# Fitting a minibinder to an EVE domain

A protein surface rich in charged and polar groups is already well served by water. A binder has to replace that water with partners of suitable charge and shape, which is especially hard when many of the groups lie on loops. Such is the site considered here, on an EVE domain-containing protein from Actinomycetes.

Target sequence: MSDAFTVLWTHETCRALRREGRVGEQPPVAFSGVHTSLPAWSSARPGDEVYALHVNRRVAYVVSHMRILSMERQPCCGTPPATWQDPKHPGHDAWEMLGADGCGASPVHVEGTPVRFDQPIPGELLERLTWRNRRGQTRVLKYVQDGLLERSISLQGFYRLTPESADELAALVHANA

Starting minibinder, 79 residues long: SEVRRIMTKEELGKLVARAVKLIARMEANNAPENDIEDVARAAAWVYKLYRAGDIEDPDDQQVEAVIVLRDLVKKFEAQ

Folding the sequences together gives this model.
Amino acid sequence: MSDAFTVLWTHETCRALRREGRVGEQPPVAFSGVHTSLPAWSSARPGDEVYALHVNRRVAYVVSHMRILSMERQPCCGTPPATWQDPKHPGHDAWEMLGADGCGASPVHVEGTPVRFDQPIPGELLERLTWRNRRGQTRVLKYVQDGLLERSISLQGFYRLTPESADELAALVHANA
Amino acid sequence: SEVRRIMTKEELGKLVARAVKLIARMEANNAPENDIEDVARAAAWVYKLYRAGDIEDPDDQQVEAVIVLRDLVKKFEAQ
């Protein structure tokens, strides 16, 4: 049984995808992690699923439903984050921004459904979505008010969905395919 | 808040450094996992902004990330 995760694609990324004419393209990468042993960091594996989400005007959308092909980790340089001299713009197009390499980077390479911005998550579903933290505890999405997401940061991260929520998102994507 | 501010790499880095130190303390004190996750989630986003360098005319998500992280750090540092 595969696990499913969500990742948030920022306004910057989504604007780049639109500007670059990439709506309808299959994404090659879901995101890249850097210098992270952040508490809920998942143990995702090839074969697991990722839902790329975007928030616009307090509505969350499913941008792509993806399957992980590989996860790479780059060696950490050992330099503290405040002293690193990363490029200001490590990637110039949307896929480079999402999959940017760096010290300790962990690109998550995928195959996925074509990018689209017209699959909203209904507010009732948004209120029900749950994730599991690294201790296996279920949590709901914070900052949801009357079916609207007041703060998109609630979706920030690469976090494991509960099986129930994964099933609901899969059904949503199937219904709108 | 002031309109059309520049988010400098230095300011973002200082905030992230505070958040990382706080997370370490919260873990050592066995703080609730969901509280640690809230700080870490916000810190990860601000860290990505920090990597980008100075940000002129930040969008609403970028401003939100900084405000939320600052508020969380203040909240949990006081505990």

Every structure and binding effect described here is predicted by computation, not measured. Each mutant is built on the running best and compared with it, and its mutations carry forward only if predicted affinity improves.

## Helices 2 and 3 and the loop between them

Q: The starting design has no reliable placement on the target, so its contacts are unknown. What does Gln61Thr + Val68Tyr, in binder helix 3, do?

A: Predicted affinity decreases. One side chain shortens and the other becomes a bulky ring, but without a dependable pose neither can be blamed.

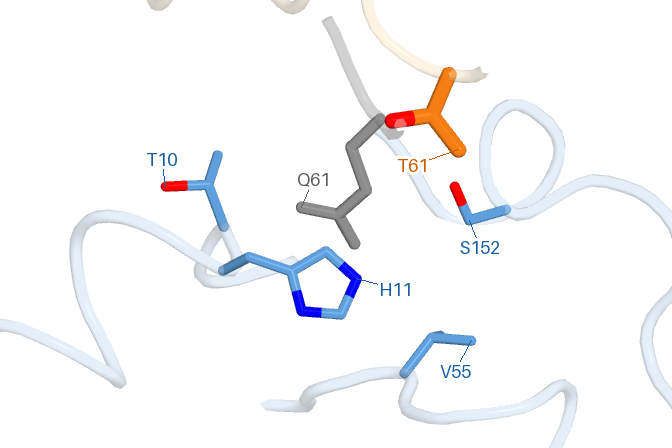
Gln61Thr near target Thr10, His11 and Ser152, with the old side chain gray, the new one orange and target residues blue. Here and below, any dashes link polar atoms that lie close in one sampled model; some don't hold up in repeat predictions, and the text doesn't count them.

Q: Arg51Val removes a positive charge from helix 2. Does it matter?

A: Predicted affinity is about the same. The placement remains uncertain, and Arg51 stays.

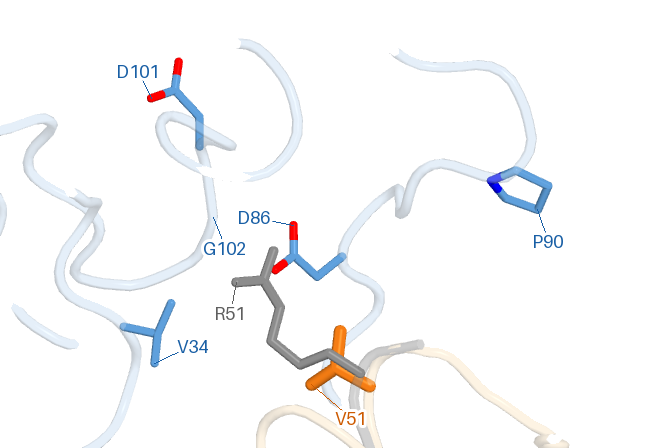
Arg51Val with target Val34, Asp86 and Asp101.

Q: Lys48Ile + Asp59Asn neutralizes a positive charge in helix 2 and a negative one in the following loop. What happens?

A: The mutant is predicted to bind worse. Either charge might be useful, but no trustworthy contacts show which.

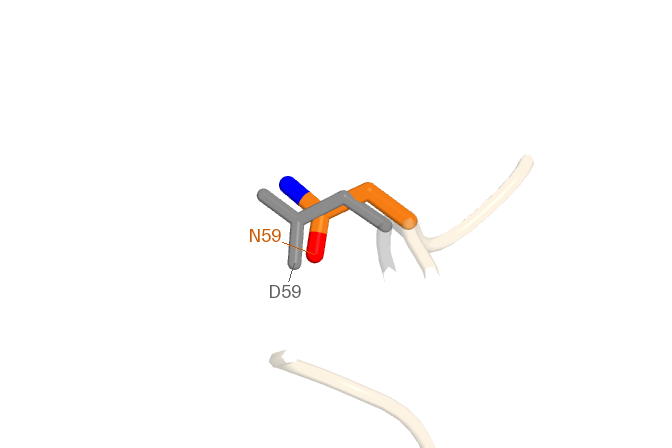
Asp59Asn, with the old binder overlaid on the new pose and no target residue near enough to draw.

Q: How does Ala42Tyr + Glu64Asp fare, adding a ring to helix 2 and shortening an acid in helix 3?

A: Predicted affinity is lower, with no settled pose to explain it. Aspartate generally suits helices less than glutamate does, which may contribute.

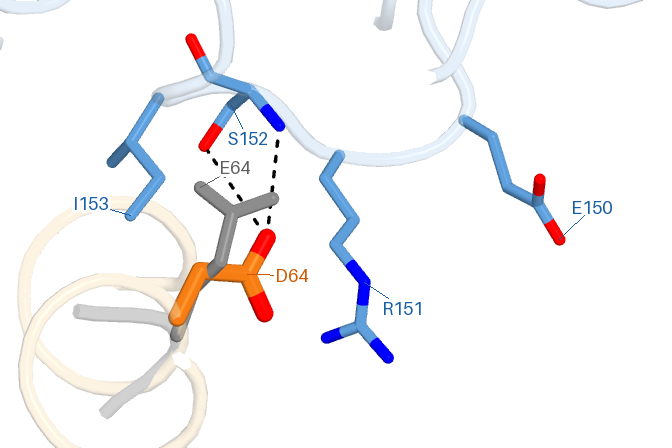
Glu64Asp beside target Glu150, Arg151, Ser152 and Ile153.

Q: Gln61Glu turns a helix 3 amide into an acid of similar shape. What follows?

A: Predicted affinity hardly moves. The added charge does not settle the binder into place, and the mutation is dropped.

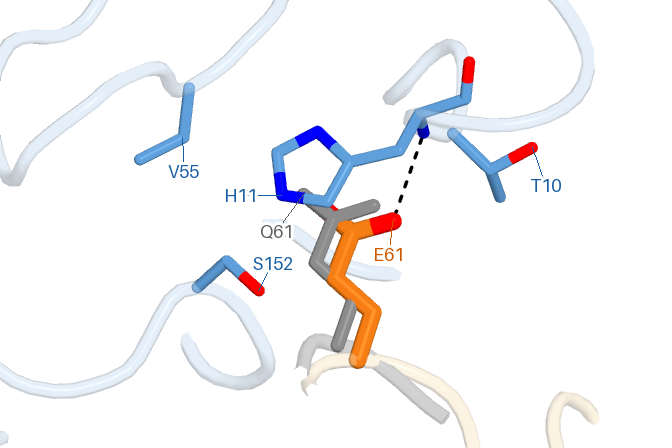
Gln61Glu near target Thr10, His11 and Ser152.

Q: What about Arg41Ile + Gln61Glu, which also replaces a helix 2 arginine with a branched hydrocarbon?

A: The pair is predicted to destabilize the complex. Since Gln61Glu alone changes little, Arg41Ile is the likely cause, perhaps because isoleucine's side chain cannot form hydrogen bonds.

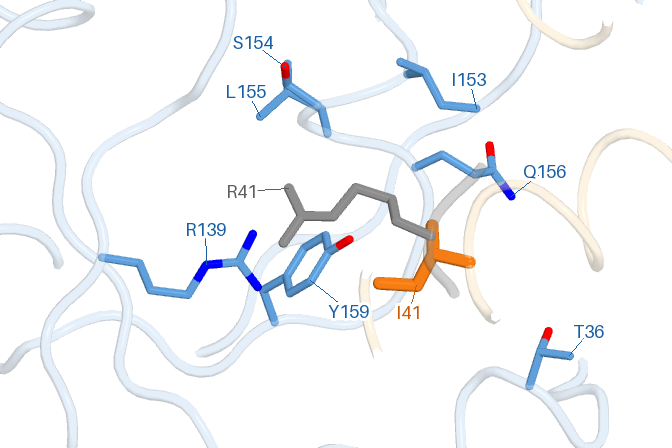
Arg41Ile among target Arg139, Ser154, Gln156 and Tyr159.

Q: Gly53Trp + Val68Asp puts bulk in the loop and charge on helix 3. How does the design respond?

A: It is predicted to bind worse, and its position stays unresolved. Losing either a flexible glycine or a nonpolar valine could be responsible.

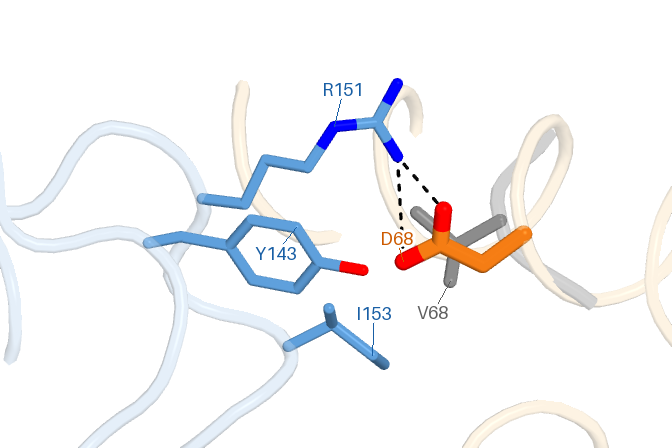
Val68Asp with target Tyr143, Arg151 and Ile153.

Q: Trp45Gln trades a large aromatic group in helix 2 for a polar amide. What is the effect?

A: Predicted affinity decreases. No contacts can be assigned, but this single mutation suggests that tryptophan's broad nonpolar surface is useful.

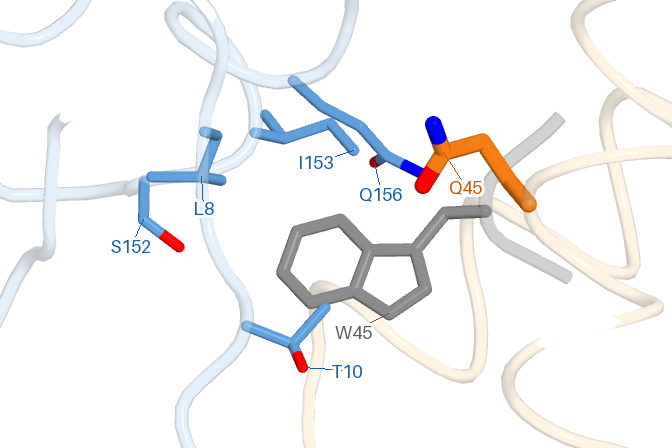
Trp45Gln near target Leu8, Thr10, Ile153 and Gln156.

Q: Trp45Gln + Glu64Tyr removes that aromatic group and adds another on helix 3. What results?

A: Predicted affinity is lower than for the running best, still the starting design. Trp45Gln could account for this, so the effect of Tyr64 is unclear.

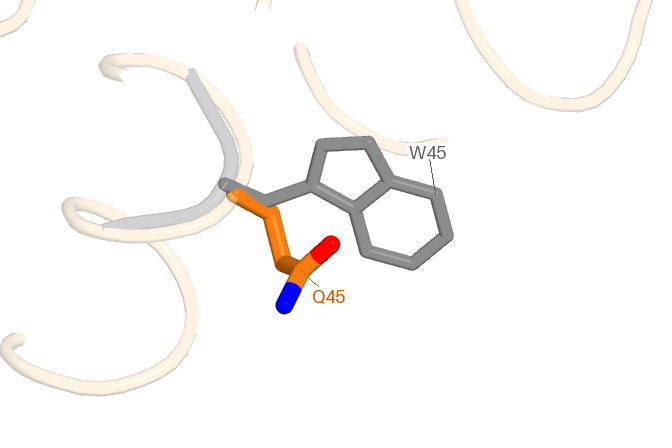
Trp45Gln, with the old binder superposed on the new pose and no target residue within drawing range.

## Helix 2 and the target's loops

Q: Ala40Glu replaces a methyl group in helix 2 with a longer, acidic side chain. What does that do?

A: Predicted affinity increases, and this mutant becomes the running best. The binder now has a well-defined pose, in which Glu40 forms a salt bridge with target Arg134. Reaching farther than alanine plausibly helps, though this mutation cannot separate size from charge.

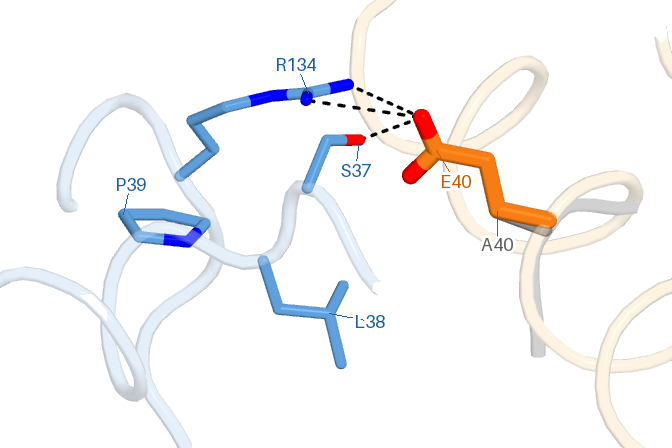
Ala40Glu with target Ser37, Leu38, Pro39 and Arg134.

Q: In helix 2, Glu33 lies against target Asn133, Arg134 and Arg135, pairing with the charge of Arg134. Binder Glu37 bridges to target Arg139 and touches Tyr159. How does Glu33Arg + Glu37Phe fare?

A: It is predicted to bind far worse, and the defined pose is lost. Removing both acids while adding a positive charge probably suits this arginine-rich stretch poorly, although each mutation's share is unknown.

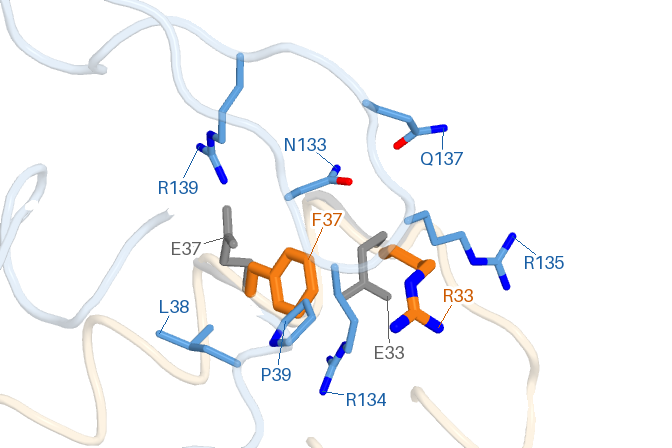
Glu33Arg + Glu37Phe overlaid on the earlier pose, near target Arg134, Arg135 and Arg139.

Q: At the other end of helix 2, Tyr50 grazes target Ala82, and Ala52 grazes target Lys88. What comes of Tyr50Val + Ala52Gly?

A: Predicted affinity is essentially unchanged. Val50 has no lasting contact, and Gly52 only brushes target Gln85, Asp86 and Pro87. The original contacts apparently contribute little.

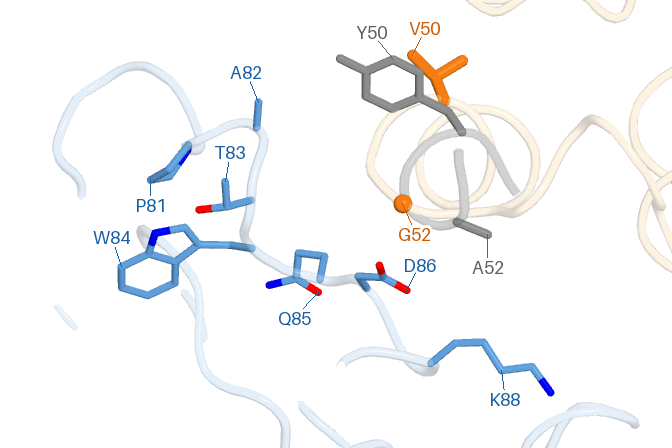
Tyr50Val + Ala52Gly near target Ala82, Gln85, Asp86 and Lys88.

Q: Ala44, midway along helix 2, has no consistent partner on the target. What does Ala44Ser change?

A: Predicted affinity stays level, so alanine remains. Ser44 hydrogen-bonds to target Gln156, and binder Tyr47 now meets target Val34. The new bond may only repay the cost of taking polar groups out of water.

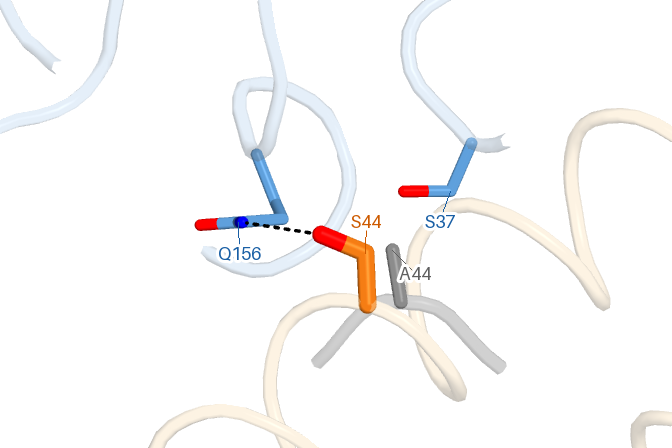
Ala44Ser with target Ser37 and Gln156.

Q: Ala17 in helix 1 makes no persistent target contact, while Glu40 pairs with target Arg134. What happens with Ala17Thr + Glu40Ile?

A: The mutant is predicted to bind about as well, and the running best keeps Glu40. Thr17 finds no partner, Ile40 lightly touches target Ser37 and Leu38, and binder Arg51 gains contact with target Gly102. The salt bridge thus seems replaceable, perhaps because another side chain larger than alanine can serve.

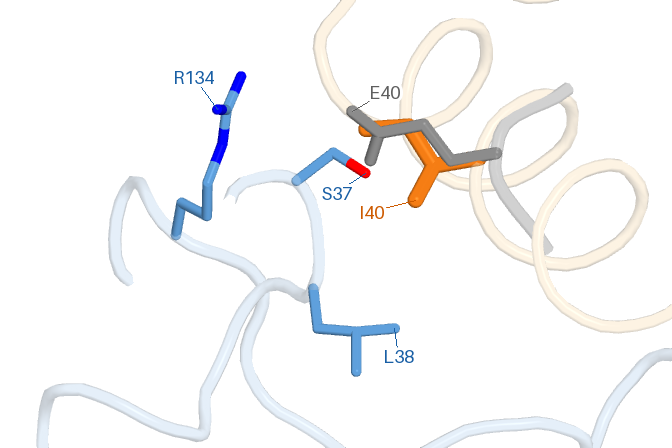
Glu40Ile beside target Ser37, Leu38 and Arg134.

## The face shared by helices 2 and 3

Q: Binder Tyr50 skims target Ala82, and Glu64 in helix 3 rests against target Arg151. What is the effect of Tyr50Leu + Glu64Asn?

A: Predicted affinity is much lower, and no reliable pose remains. Position 50 tolerates valine in an earlier mutant, so suspicion falls on losing the acid beside target Arg151, but Leu50 cannot be ruled out.

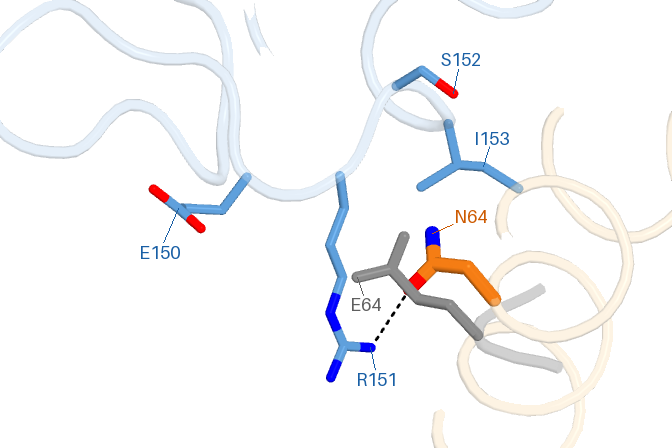
Glu64Asn near target Glu150, Arg151, Ser152 and Ile153.

Q: Binder Glu37 pairs with target Arg139 and touches Tyr159, while binder Arg51 lies against target Trp84 and Asp86. How does Glu37Met + Arg51Glu do?

A: It is predicted to destabilize the complex greatly, leaving the placement uncertain. Both mutants lacking Glu37 fare badly, which suggests that this acid matters. Here the new Glu51 might also repel target Asp86.

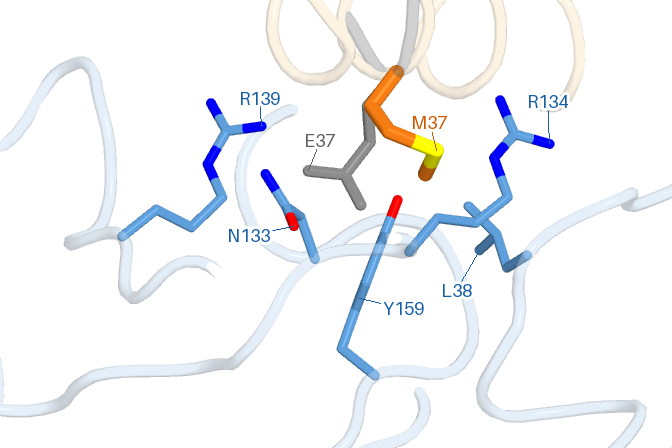
Glu37Met overlaid on the earlier pose, with target Arg134, Arg139 and Tyr159.

Q: Binder Ala52 just reaches target Lys88, and Gln61 hydrogen-bonds to target Ser152. What does Ala52Arg + Gln61Glu do?

A: Predicted affinity is much higher, and both mutations join the running best. Arg52 forms a salt bridge with target Glu12. Glu61 keeps the bond to target Ser152, settles against Thr10 and His11, and hydrogen-bonds to the His11 backbone.

Arginine's reach and glutamate's ability to accept hydrogen bonds may together secure this end of the interface. Gln61Glu alone is neutral in the starting design, but that design lacks a defined pose, so the credit cannot go to Arg52 alone.

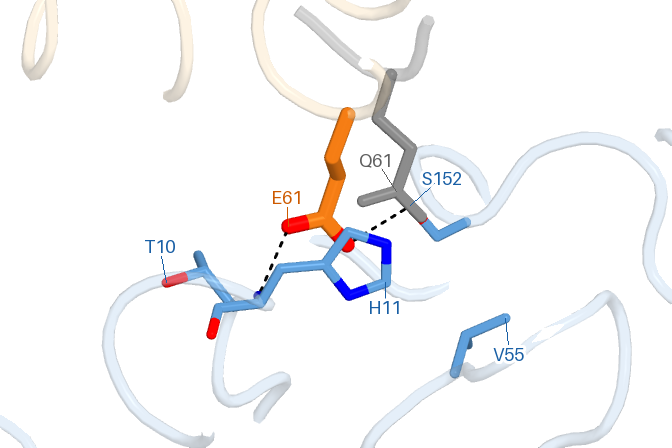
Gln61Glu with target Thr10, His11, Val55 and Ser152.

Q: Binder Glu33 lies along target Asn133, Arg134 and Arg135, now pairing with both arginines. Binder Arg41 touches target Ser154, Gln156 and Tyr159 and bonds to the Ser154 and Gln156 backbones, close to the positive Arg139. What follows from Glu33Met + Arg41Gln?

A: The mutant is predicted to bind better and becomes the running best. Met33 keeps the packing without the salt bridges. Gln41 retains the backbone bonds and adds another to target Ile153, though it no longer touches Tyr159. Binder Asn34 gains a bond to the backbone of target Thr138, while binder Glu37 leaves target Tyr159 to meet Asn133 and bond to the Arg134 backbone.

Glutamine plausibly relieves repulsion from target Arg139 while preserving hydrogen bonds that isoleucine cannot make. Neither mutation is tested alone, so the gain belongs to the pair.

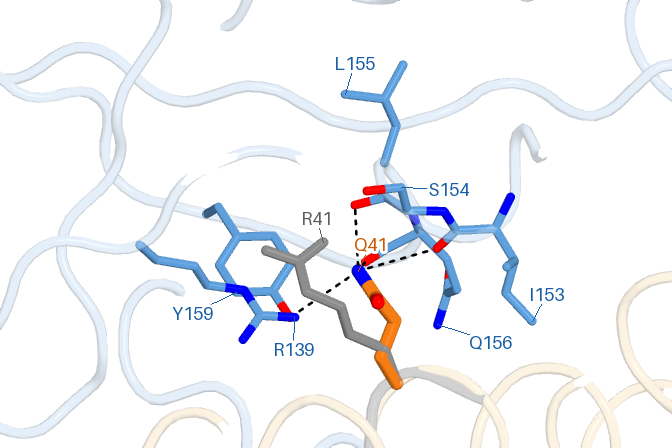
Arg41Gln among target Arg139, Ile153, Ser154 and Gln156.

## The whole interface

The best design overall carries Glu33Met + Ala40Glu + Arg41Gln + Ala52Arg + Gln61Glu. It is predicted to bind far better than the start, with a confidently modelled interface.

Final sequence: SEVRRIMTKEELGKLVARAVKLIARMEANNAPMNDIEDVEQAAAWVYKLYRRGDIEDPDDEQVEAVIVLRDLVKKFEAQ

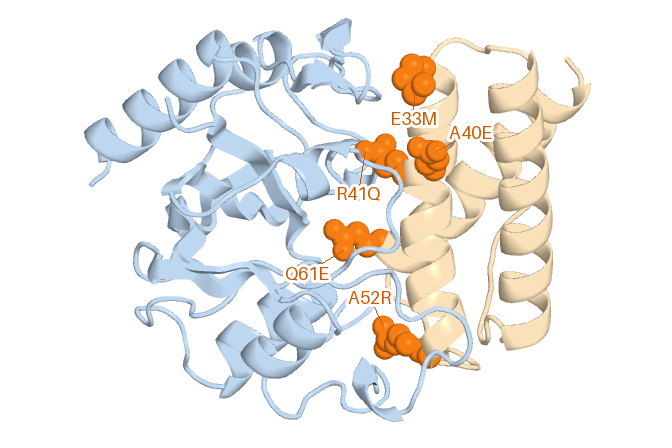
The final complex, with the target pale blue, the binder pale orange and side chains that differ from the start as orange spheres.

The predictions favor acids facing the target's basic stretch. Binder Glu27, Glu37 and Glu40 pair with target Arg134, and binder Asp38 with target Arg139 and Lys142. Not every contact here needs a charge, since methionine serves at position 33 and isoleucine appears acceptable at 40.

At the center, they favor a neutral hydrogen-bonding side chain at 41 and a large aromatic at 45, where tryptophan covers target Leu8, Thr10, Ile153 and Gln156. Farther along helix 2, positive side chains suit the target's acids, with Lys48 meeting target Asp101 and Arg52 meeting target Glu12.

In the loop, binder Asp59 pairs with target Arg15. On helix 3, the favored design has glutamates at 61 and 64 bonding to target Ser152, and nonpolar Val68 against target Arg151 and Ile153. Many of these preferences rest on modelled contacts or paired mutations rather than isolated changes.

The predictions argue against giving up Trp45, placing a purely nonpolar side chain at 41, or removing the acids at 37 and 64. They show little to gain from trimming Tyr50 or adding a hydroxyl at 44.